A tryptophan next to the N-terminus is the most distinctive residue of this site on a DUF3558 domain-containing protein from Amycolatopsis. The binder, an antibody Fv, covers that end of the chain, nearby strands and a helical surface. All structures and binding outcomes here are computed predictions, not measurements.

Target: MWRPTKSDNGCASQKHGFGSVSIYLVPEAGIDQLSPGQGSKIPTRVGSREAVEIPGDAGKQACTVAIAVTKGSRMTASTSLNKGTNEEACALSREIATAAEPELPRGN

Starting Fv: VH: EVQLLESGGGLVQPGGSLRLSCAASGFTSFTLQSTWVRQAPGKGLEWVSSILPFLGSTYYADSVKGRFTISRDNSKNTLYLQMNSLRAEDTAVYYCAKAVIVPKDMFVRPLWGRGTLVTVSS VL: DIQMTQSPSSLSASVGDRVTITCRASQSVDDYLNWYQQKPGKAPKLLIYAASNLDSGVPSRFSGSGSGTDFTLTISSLQPEDFATYYCQQEYDDPWTFGQGTKLEIK

Predicted structure:
Amino acid sequence: MWRPTKSDNGCASQKHGFGSVSIYLVPEAGIDQLSPGQGSKIPTRVGSREAVEIPGDAGKQACTVAIAVTKGSRMTASTSLNKGTNEEACALSREIATAAEPELPRGN
Amino acid sequence: EVQLLESGGGLVQPGGSLRLSCAASGFTSFTLQSTWVRQAPGKGLEWVSSILPFLGSTYYADSVKGRFTISRDNSKNTLYLQMNSLRAEDTAVYYCAKAVIVPKDMFVRPLWGRGTLVTVSS
Amino acid sequence: DIQMTQSPSSLSASVGDRVTITCRASQSVDDYLNWYQQKPGKAPKLLIYAASNLDSGVPSRFSGSGSGTDFTLTISSLQPEDFATYYCQQEYDDPWTFGQGTKLEIK
Repeated sequence: MWRPTKSDNGCASQKHGFGSVSIYLVPEAGIDQLSPGQGSKIPTRVGSREAVEIPGDAGKQACTVAIAVTKGSRMTASTSLNKGTNEEACALSREIATAAEPELPRGN
Repeated sequence: EVQLLESGGGLVQPGGSLRLSCAASGFTSFTLQSTWVRQAPGKGLEWVSSILPFLGSTYYADSVKGRFTISRDNSKNTLYLQMNSLRAEDTAVYYCAKAVIVPKDMFVRPLWGRGTLVTVSS
Repeated sequence: DIQMTQSPSSLSASVGDRVTITCRASQSVDDYLNWYQQKPGKAPKLLIYAASNLDSGVPSRFSGSGSGTDFTLTISSLQPEDFATYYCQQEYDDPWTFGQGTKLEIK
């Protein structure tokens, strides 16, 4: 089973030998303010919402998908894998973001 | 809230087969990992099999390898355990357990079903 | 496989007592150690994850400690509803392995 960590604005979970995932709502910063870390922001969409994908943001086998909730707020879905590729991490981050998108506030 | 419901248990003779199902209902959720755990009468908990949601990698306890198959149908949000060549020592309550993300509440939590009894007896 | 050994296998205690249950892993599992409570005829209920973190809704009288190979579940003031069997479980590696359980009987 995955080890959870919960906070006021989201959660993370870690599985030894596989990696970690997280989902966080960031009410004070939009996707324009998101640091690409070690990667580059690739414009994309999740459903009808503007989003960015950042393959390799935390180095190898990592990816973040972030959805613009408003101009000044975002949701981030991040994956780090112990084994695999940035593309595999992005696929998982995309699935998490896609599952979360319908529950996000409307207000763009 | 999300609930897991197992079905497909029953009485079967040695060498027989059963297919267990685990259906999830309730809030929208994303499943990170699905697992079968069993408990023989009066005994402890034993992990049986797991399937990861993304790559579909499957894992089995040595006691069931080659006889049991875990699978899922994402369109029905249902987990399966196909049990073949059943033996008396497979008699147990079988629990479905999942690690899920519940986006509405922004948390990850293990969920357990209520269990379904499998009895393998002549 | 990582073997999990619980002590004791059973114990009796009175309401209000402090109860301690231990779990030992055959190799380090870091803090990937969970504690479950199981009442007769019910599914296991998660109490503690990552060795020391209470699951949501679990009373504060429950606590977990330890890392590596040695872990402890403590109930600081036993209540009547705490009559159950308790299991430790490692999530460090597949397969998951469980302790054999500790049956707690309340006098």

Numbering is sequential along each chain. Binder residues are marked VH or VL, and unmarked residues belong to the target. Each mutant is made from the running best, initially the starting Fv, and compared with it.

## Mutant 1

VH Gln33 hydrogen-bonds to Lys15, and VH Met106 packs on Ile23. Is VH Q33F/M106L expected to keep, gain or lose binding?

Result: It likely loses binding, and no reliable pose emerges. Phenylalanine cannot supply glutamine's hydrogen bond, but either mutation could be responsible.

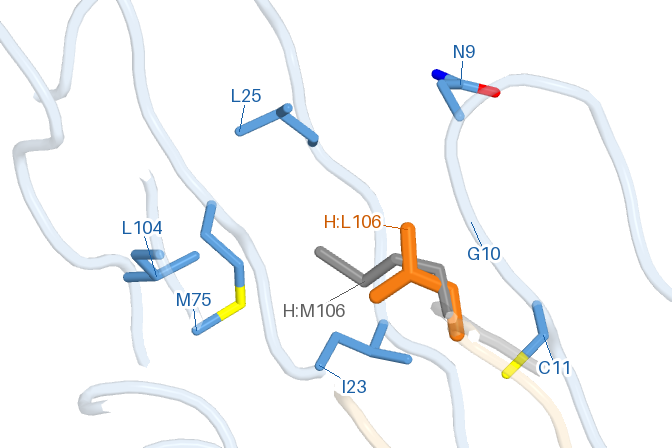
VH M106L near Gly10, Ile23 and Leu25, with the old side chain gray, the new one orange and the target blue. In every panel, a dashed line is a polar contact in that particular model; the text follows the consensus of the predictions, so the two can differ.

## Mutant 2

Suppose only predicted improvements are worth making. Does VH Q33L, which replaces the glutamine bonded to Lys15, qualify?

Result: It doesn't; predicted binding falls, and the placement is uncertain. Leucine is similar in size but nonpolar, suggesting that Lys15 needs a polar partner here.

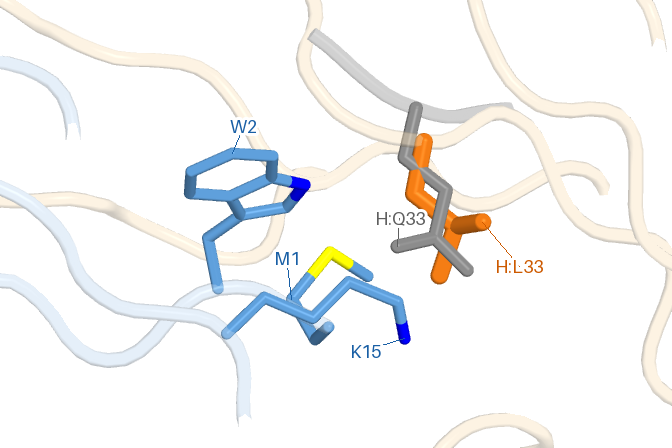
VH Q33L, laid onto the earlier pose, near Trp2 and Lys15.

## Mutant 3

VH Leu32, in CDR-H1, rests against Trp2 and Val21. Which should bind more tightly, VH L32M or the running best?

Result: The running best is predicted to. The mutant has no dependable pose; perhaps flexible methionine fits this hydrophobic spot less snugly than branched leucine.

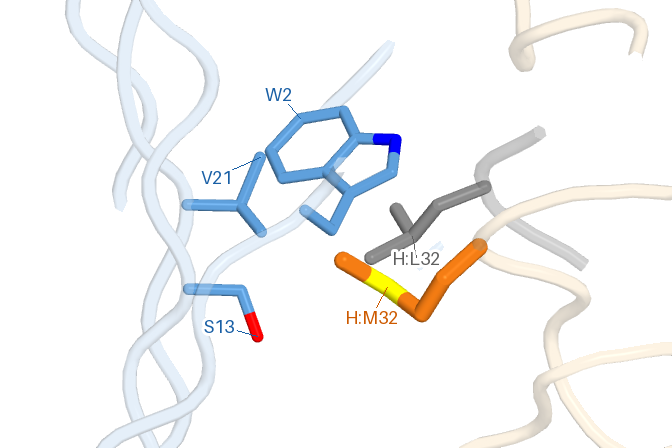
VH L32M near Trp2, Ser13 and Val21.

## Mutant 4

VL Glu91, in CDR-L3, packs on Met1 and hydrogen-bonds to its backbone. What is the forecast for VL E91T?

Result: It likely gains binding and becomes the running best. Threonine keeps both interactions, while VH Ala99 loses touch with Trp2. The contacts do not explain the gain, though a small neutral side chain may be cheaper to bury than a carboxylate.

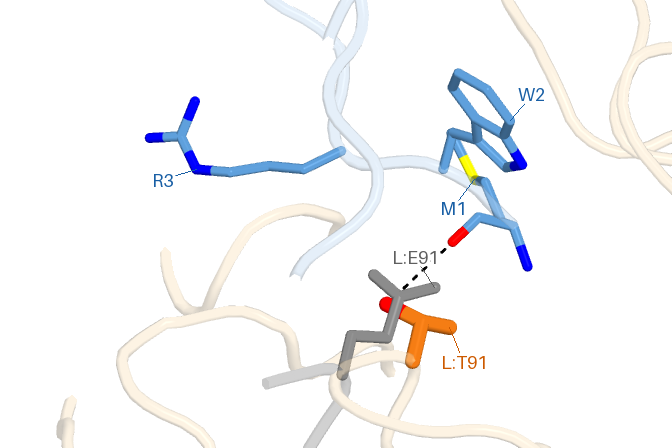
VL E91T near Met1, Trp2 and Arg3.

## Mutant 5

VH L32Y puts a phenol ring where leucine meets Trp2 and Val21. Does it count as a predicted improvement?

Result: No; modelled binding drops sharply, with no trustworthy pose. Together with the methionine result, this suggests a space closely matched to leucine's shape.

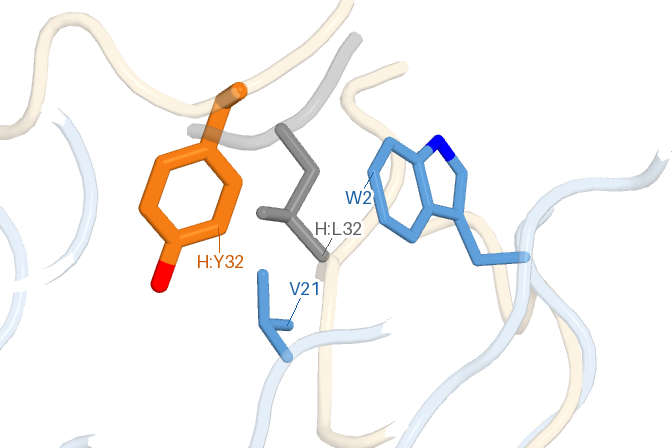
VH L32Y, laid onto the earlier pose, near Trp2 and Val21.

## Mutant 6

VH Phe30 lies on the helical residues Leu92, Glu95 and Ile96. Is VH F30I or the running best the tighter predicted binder?

Result: The running best, by a wide predicted margin. The mutant cannot be placed confidently. Isoleucine is hydrophobic too, but probably cannot cover the helix as a broad ring does.

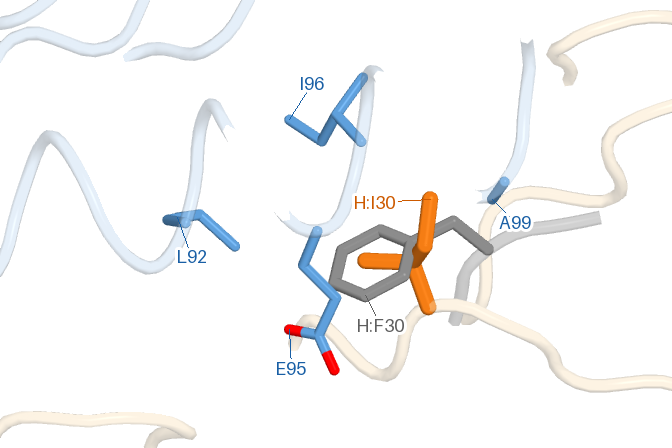
VH F30I near Leu92, Glu95, Ile96 and Ala99.

## Mutant 7

VH Leu32 touches Trp2 and Val21, while VL Asp93 hydrogen-bonds to His16. How should binding respond to VH L32F/VL D93Q?

Result: A large loss is predicted, and the pose is unresolved. Another ring at VH 32 may crowd the site, but the change opposite His16 could also contribute.

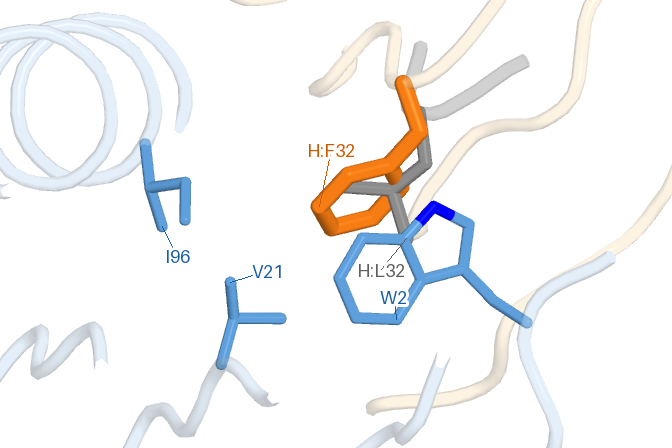
VH L32F near Trp2, Val21 and Ile96.

## Mutant 8

VH Thr28 contacts Ala99 and Glu103, and VH Ile101 contacts Ile96. Would VH T28I/I101V pass a screen for better predicted binding?

Result: It wouldn't; computed binding falls steeply, leaving no credible pose. Removing a hydroxyl near Glu103 and shortening the side chain against Ile96 are both plausible causes.

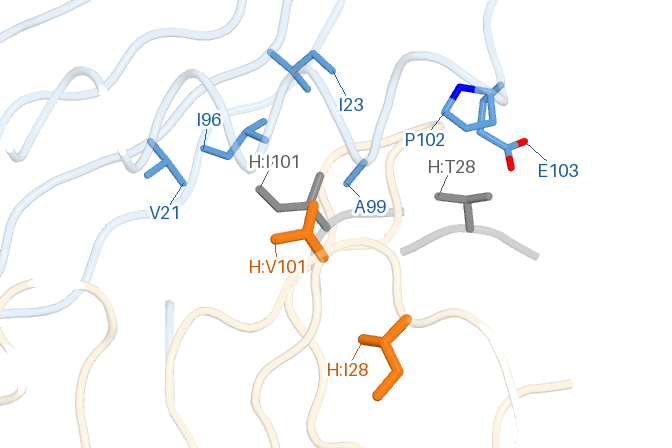
VH T28I/I101V near Ile96, Ala99 and Glu103.

## Mutant 9

VL Ala50, in CDR-L2, sits against Arg3. Does the model favor VL A50Q or the running best?

Result: It strongly favors the running best and finds no convincing pose for the mutant. There may be too little room beside Arg3 for glutamine.

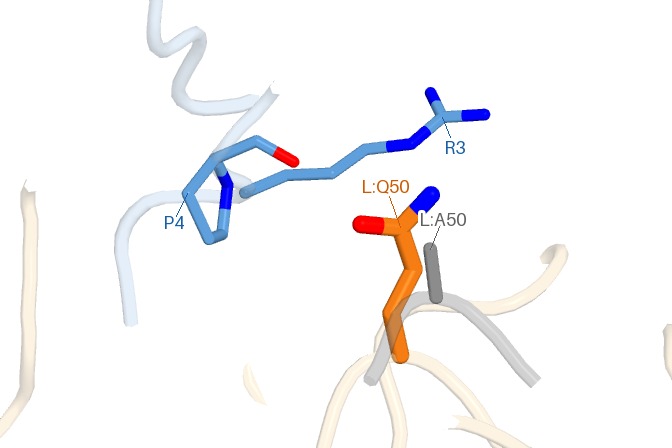
VL A50Q near Arg3 and Pro4.

## Mutant 10

VH Met106 now packs on Gly10 and Ile23, and VL Tyr32 on Arg3 and His16. Will VH M106E/VL Y32H likely keep, gain or lose binding?

Result: It is expected to lose heavily, and its position is uncertain. A charge against Ile23 could be costly, as could a smaller ring at VL 32; the effects cannot be separated.

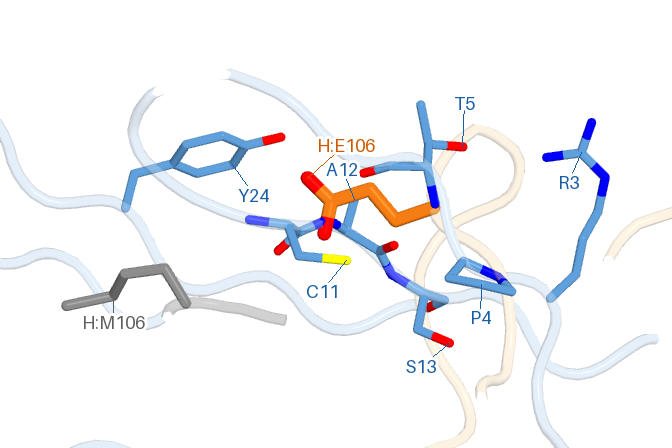
VH M106E, laid onto the earlier pose, near Pro4, Cys11 and Tyr24.

## Mutant 11

VL Y32V swaps the CDR-L1 ring that contacts Arg3 and His16 for a short, branched side chain. Does it qualify as a predicted gain?

Result: It doesn't; predicted binding is much weaker, with no settled pose. Valine probably lacks the reach and flat face to engage both residues.

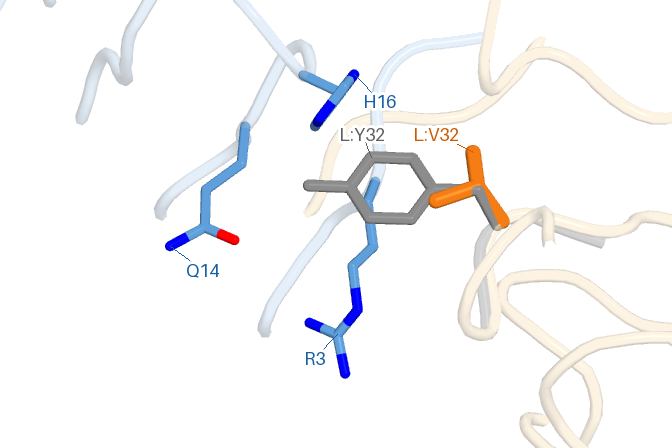
VL Y32V, laid onto the earlier pose, near Arg3, Gln14 and His16.

## Mutant 12

VH Pro103, in CDR-H3, touches Ala100 and Glu103. Which is expected to hold the target more tightly, VH P103F or the running best?

Result: The mutant, by a wide predicted margin, and it becomes the running best. Phenylalanine keeps proline's contacts and adds Ile23, Ile96 and Ala99, apparently filling hydrophobic space between strand and helix. Elsewhere, VH Thr28 gains a hydrogen bond to Glu103, VH Phe30 reaches Ala99, and VH Pro53 meets Trp2.

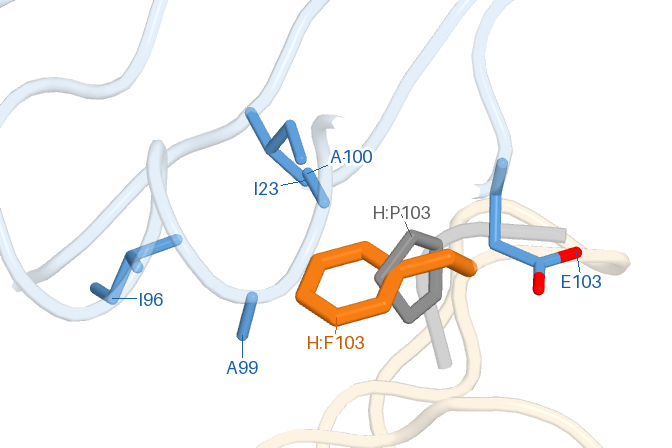
VH P103F near Ile23, Ile96, Ala99, Ala100 and Glu103.

## Mutant 13

VH Arg109 only grazes Met1. What should VH R109M do to binding?

Result: A large loss is predicted, without a reliable pose. So light a contact does not explain this; arginine may help shape CDR-H3.

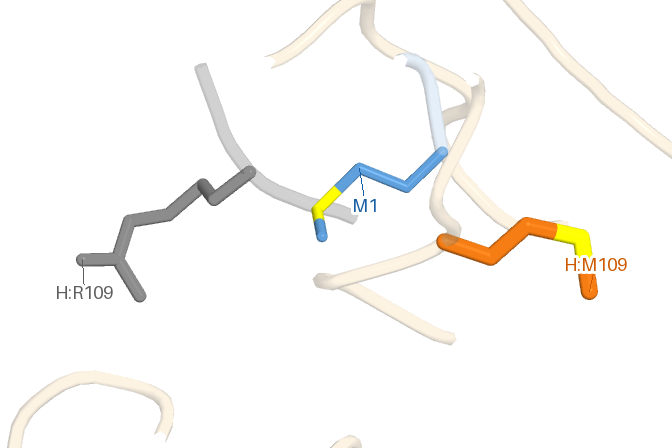
VH R109M, laid onto the earlier pose, near Met1.

## Mutant 14

VL Y32S puts a small polar residue where tyrosine packs on Arg3 and His16. Does it make the cut for improved predicted binding?

Result: No; modelled binding falls sharply. Serine just brushes Arg3 and misses His16, and VL Ala50 also loses Arg3. A new backbone hydrogen bond from VH Asp105 to Lys6 apparently cannot make up for the missing ring.

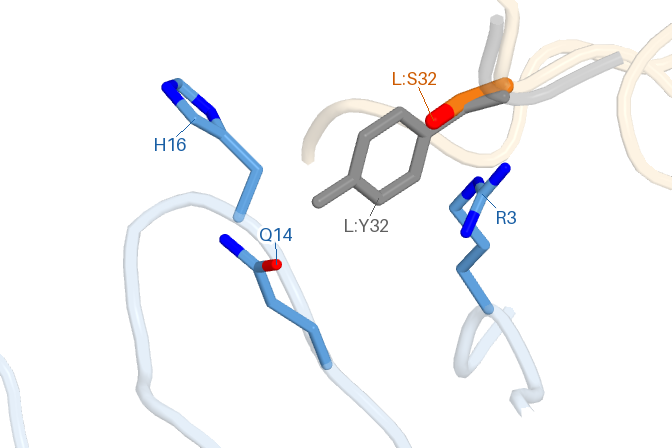
VL Y32S near Arg3, Gln14 and His16.

## Mutant 15

VH Phe107 contacts Pro4, Lys6 and Cys11, while VL Tyr32 contacts Arg3 and His16. Should VH F107E/VL Y32W or the running best bind more tightly?

Result: The mutant is predicted to, and both mutations carry forward. VL Trp32 spans Arg3, Gln14, Lys15 and His16. VH Glu107 retains only Lys6, where its charge is complementary, though no salt bridge appears.

The backbones of VH Asp105 and VH Met106 gain hydrogen bonds to Lys6, and VH Phe54 picks up Leu92. Packing of VL Asp31 on Arg3 and VL Thr91 on Met1 is lost, as is a VL Tyr92 hydrogen bond to His16. A larger ring helping would fit the valine and serine results, but neither mutation is tested alone.

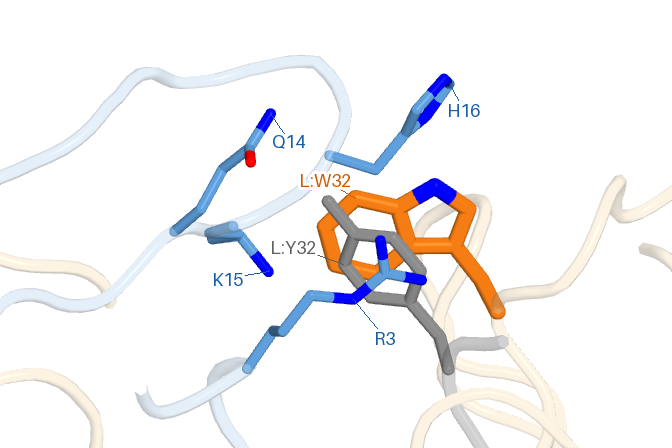
VL Y32W near Arg3, Gln14, Lys15 and His16.

## Mutant 16

VH Ile101 packs on Ile96, and VL Asn34 lightly touches Met1. Is VH I101G/VL N34H expected to keep, gain or lose binding?

Result: It likely loses a great deal. Glycine makes no stable target contact, VH Phe30 loses Leu92 and Glu95, and the VH Met106 hydrogen bond to Lys6 disappears. VL His34 and VL Tyr49 now pack on Met1, VH Pro53 on Leu92, and VH Leu55 on Glu88. A cavity beside Ile96 could explain the loss, though the histidine's role is not isolated.

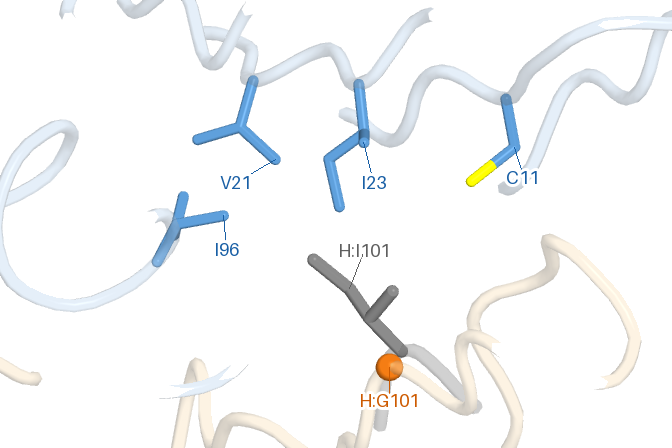
VH I101G near Val21, Ile23 and Ile96.

## What the target wants

The best design overall is mutant 15, carrying VH P103F/F107E and VL E91T/Y32W. It has a confidently modelled interface and is predicted to bind far better than the starting Fv.

Final Fv: VH: EVQLLESGGGLVQPGGSLRLSCAASGFTSFTLQSTWVRQAPGKGLEWVSSILPFLGSTYYADSVKGRFTISRDNSKNTLYLQMNSLRAEDTAVYYCAKAVIVFKDMEVRPLWGRGTLVTVSS VL: DIQMTQSPSSLSASVGDRVTITCRASQSVDDWLNWYQQKPGKAPKLLIYAASNLDSGVPSRFSGSGSGTDFTLTISSLQPEDFATYYCQQTYDDPWTFGQGTKLEIK

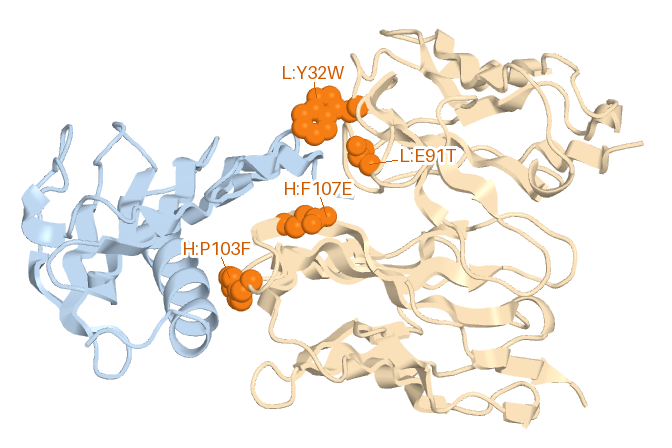
The final complex, target pale blue and binder pale orange, with side chains that differ from the start as orange spheres.

The predictions favor broad hydrophobic coverage of the helix and neighboring Ile23, with phenylalanine at VH 30 and VH 103. VH Ile101 and VH Met106 also pack there, though they are only changed alongside other mutations. Against Trp2 and Val21, leucine at VH 32 is preferred to methionine or a ring.

Along Arg3 and Gln14 to His16, they favor a large aromatic at VL 32, a small residue at VL 50 and polar glutamine at VH 33. Salt bridges from VL Asp31 to Arg3 and VL Asp94 to Lys15 remain in the final model, though untested. Near Met1, threonine is preferred to glutamate at VL 91.

The predictions argue against shrinking the aromatic contacts at VH 30 and VL 32, crowding VH 32 or VL 50, and removing the polar partner of Lys15. They also warn against treating a marginal contact such as VH Arg109 as free to change.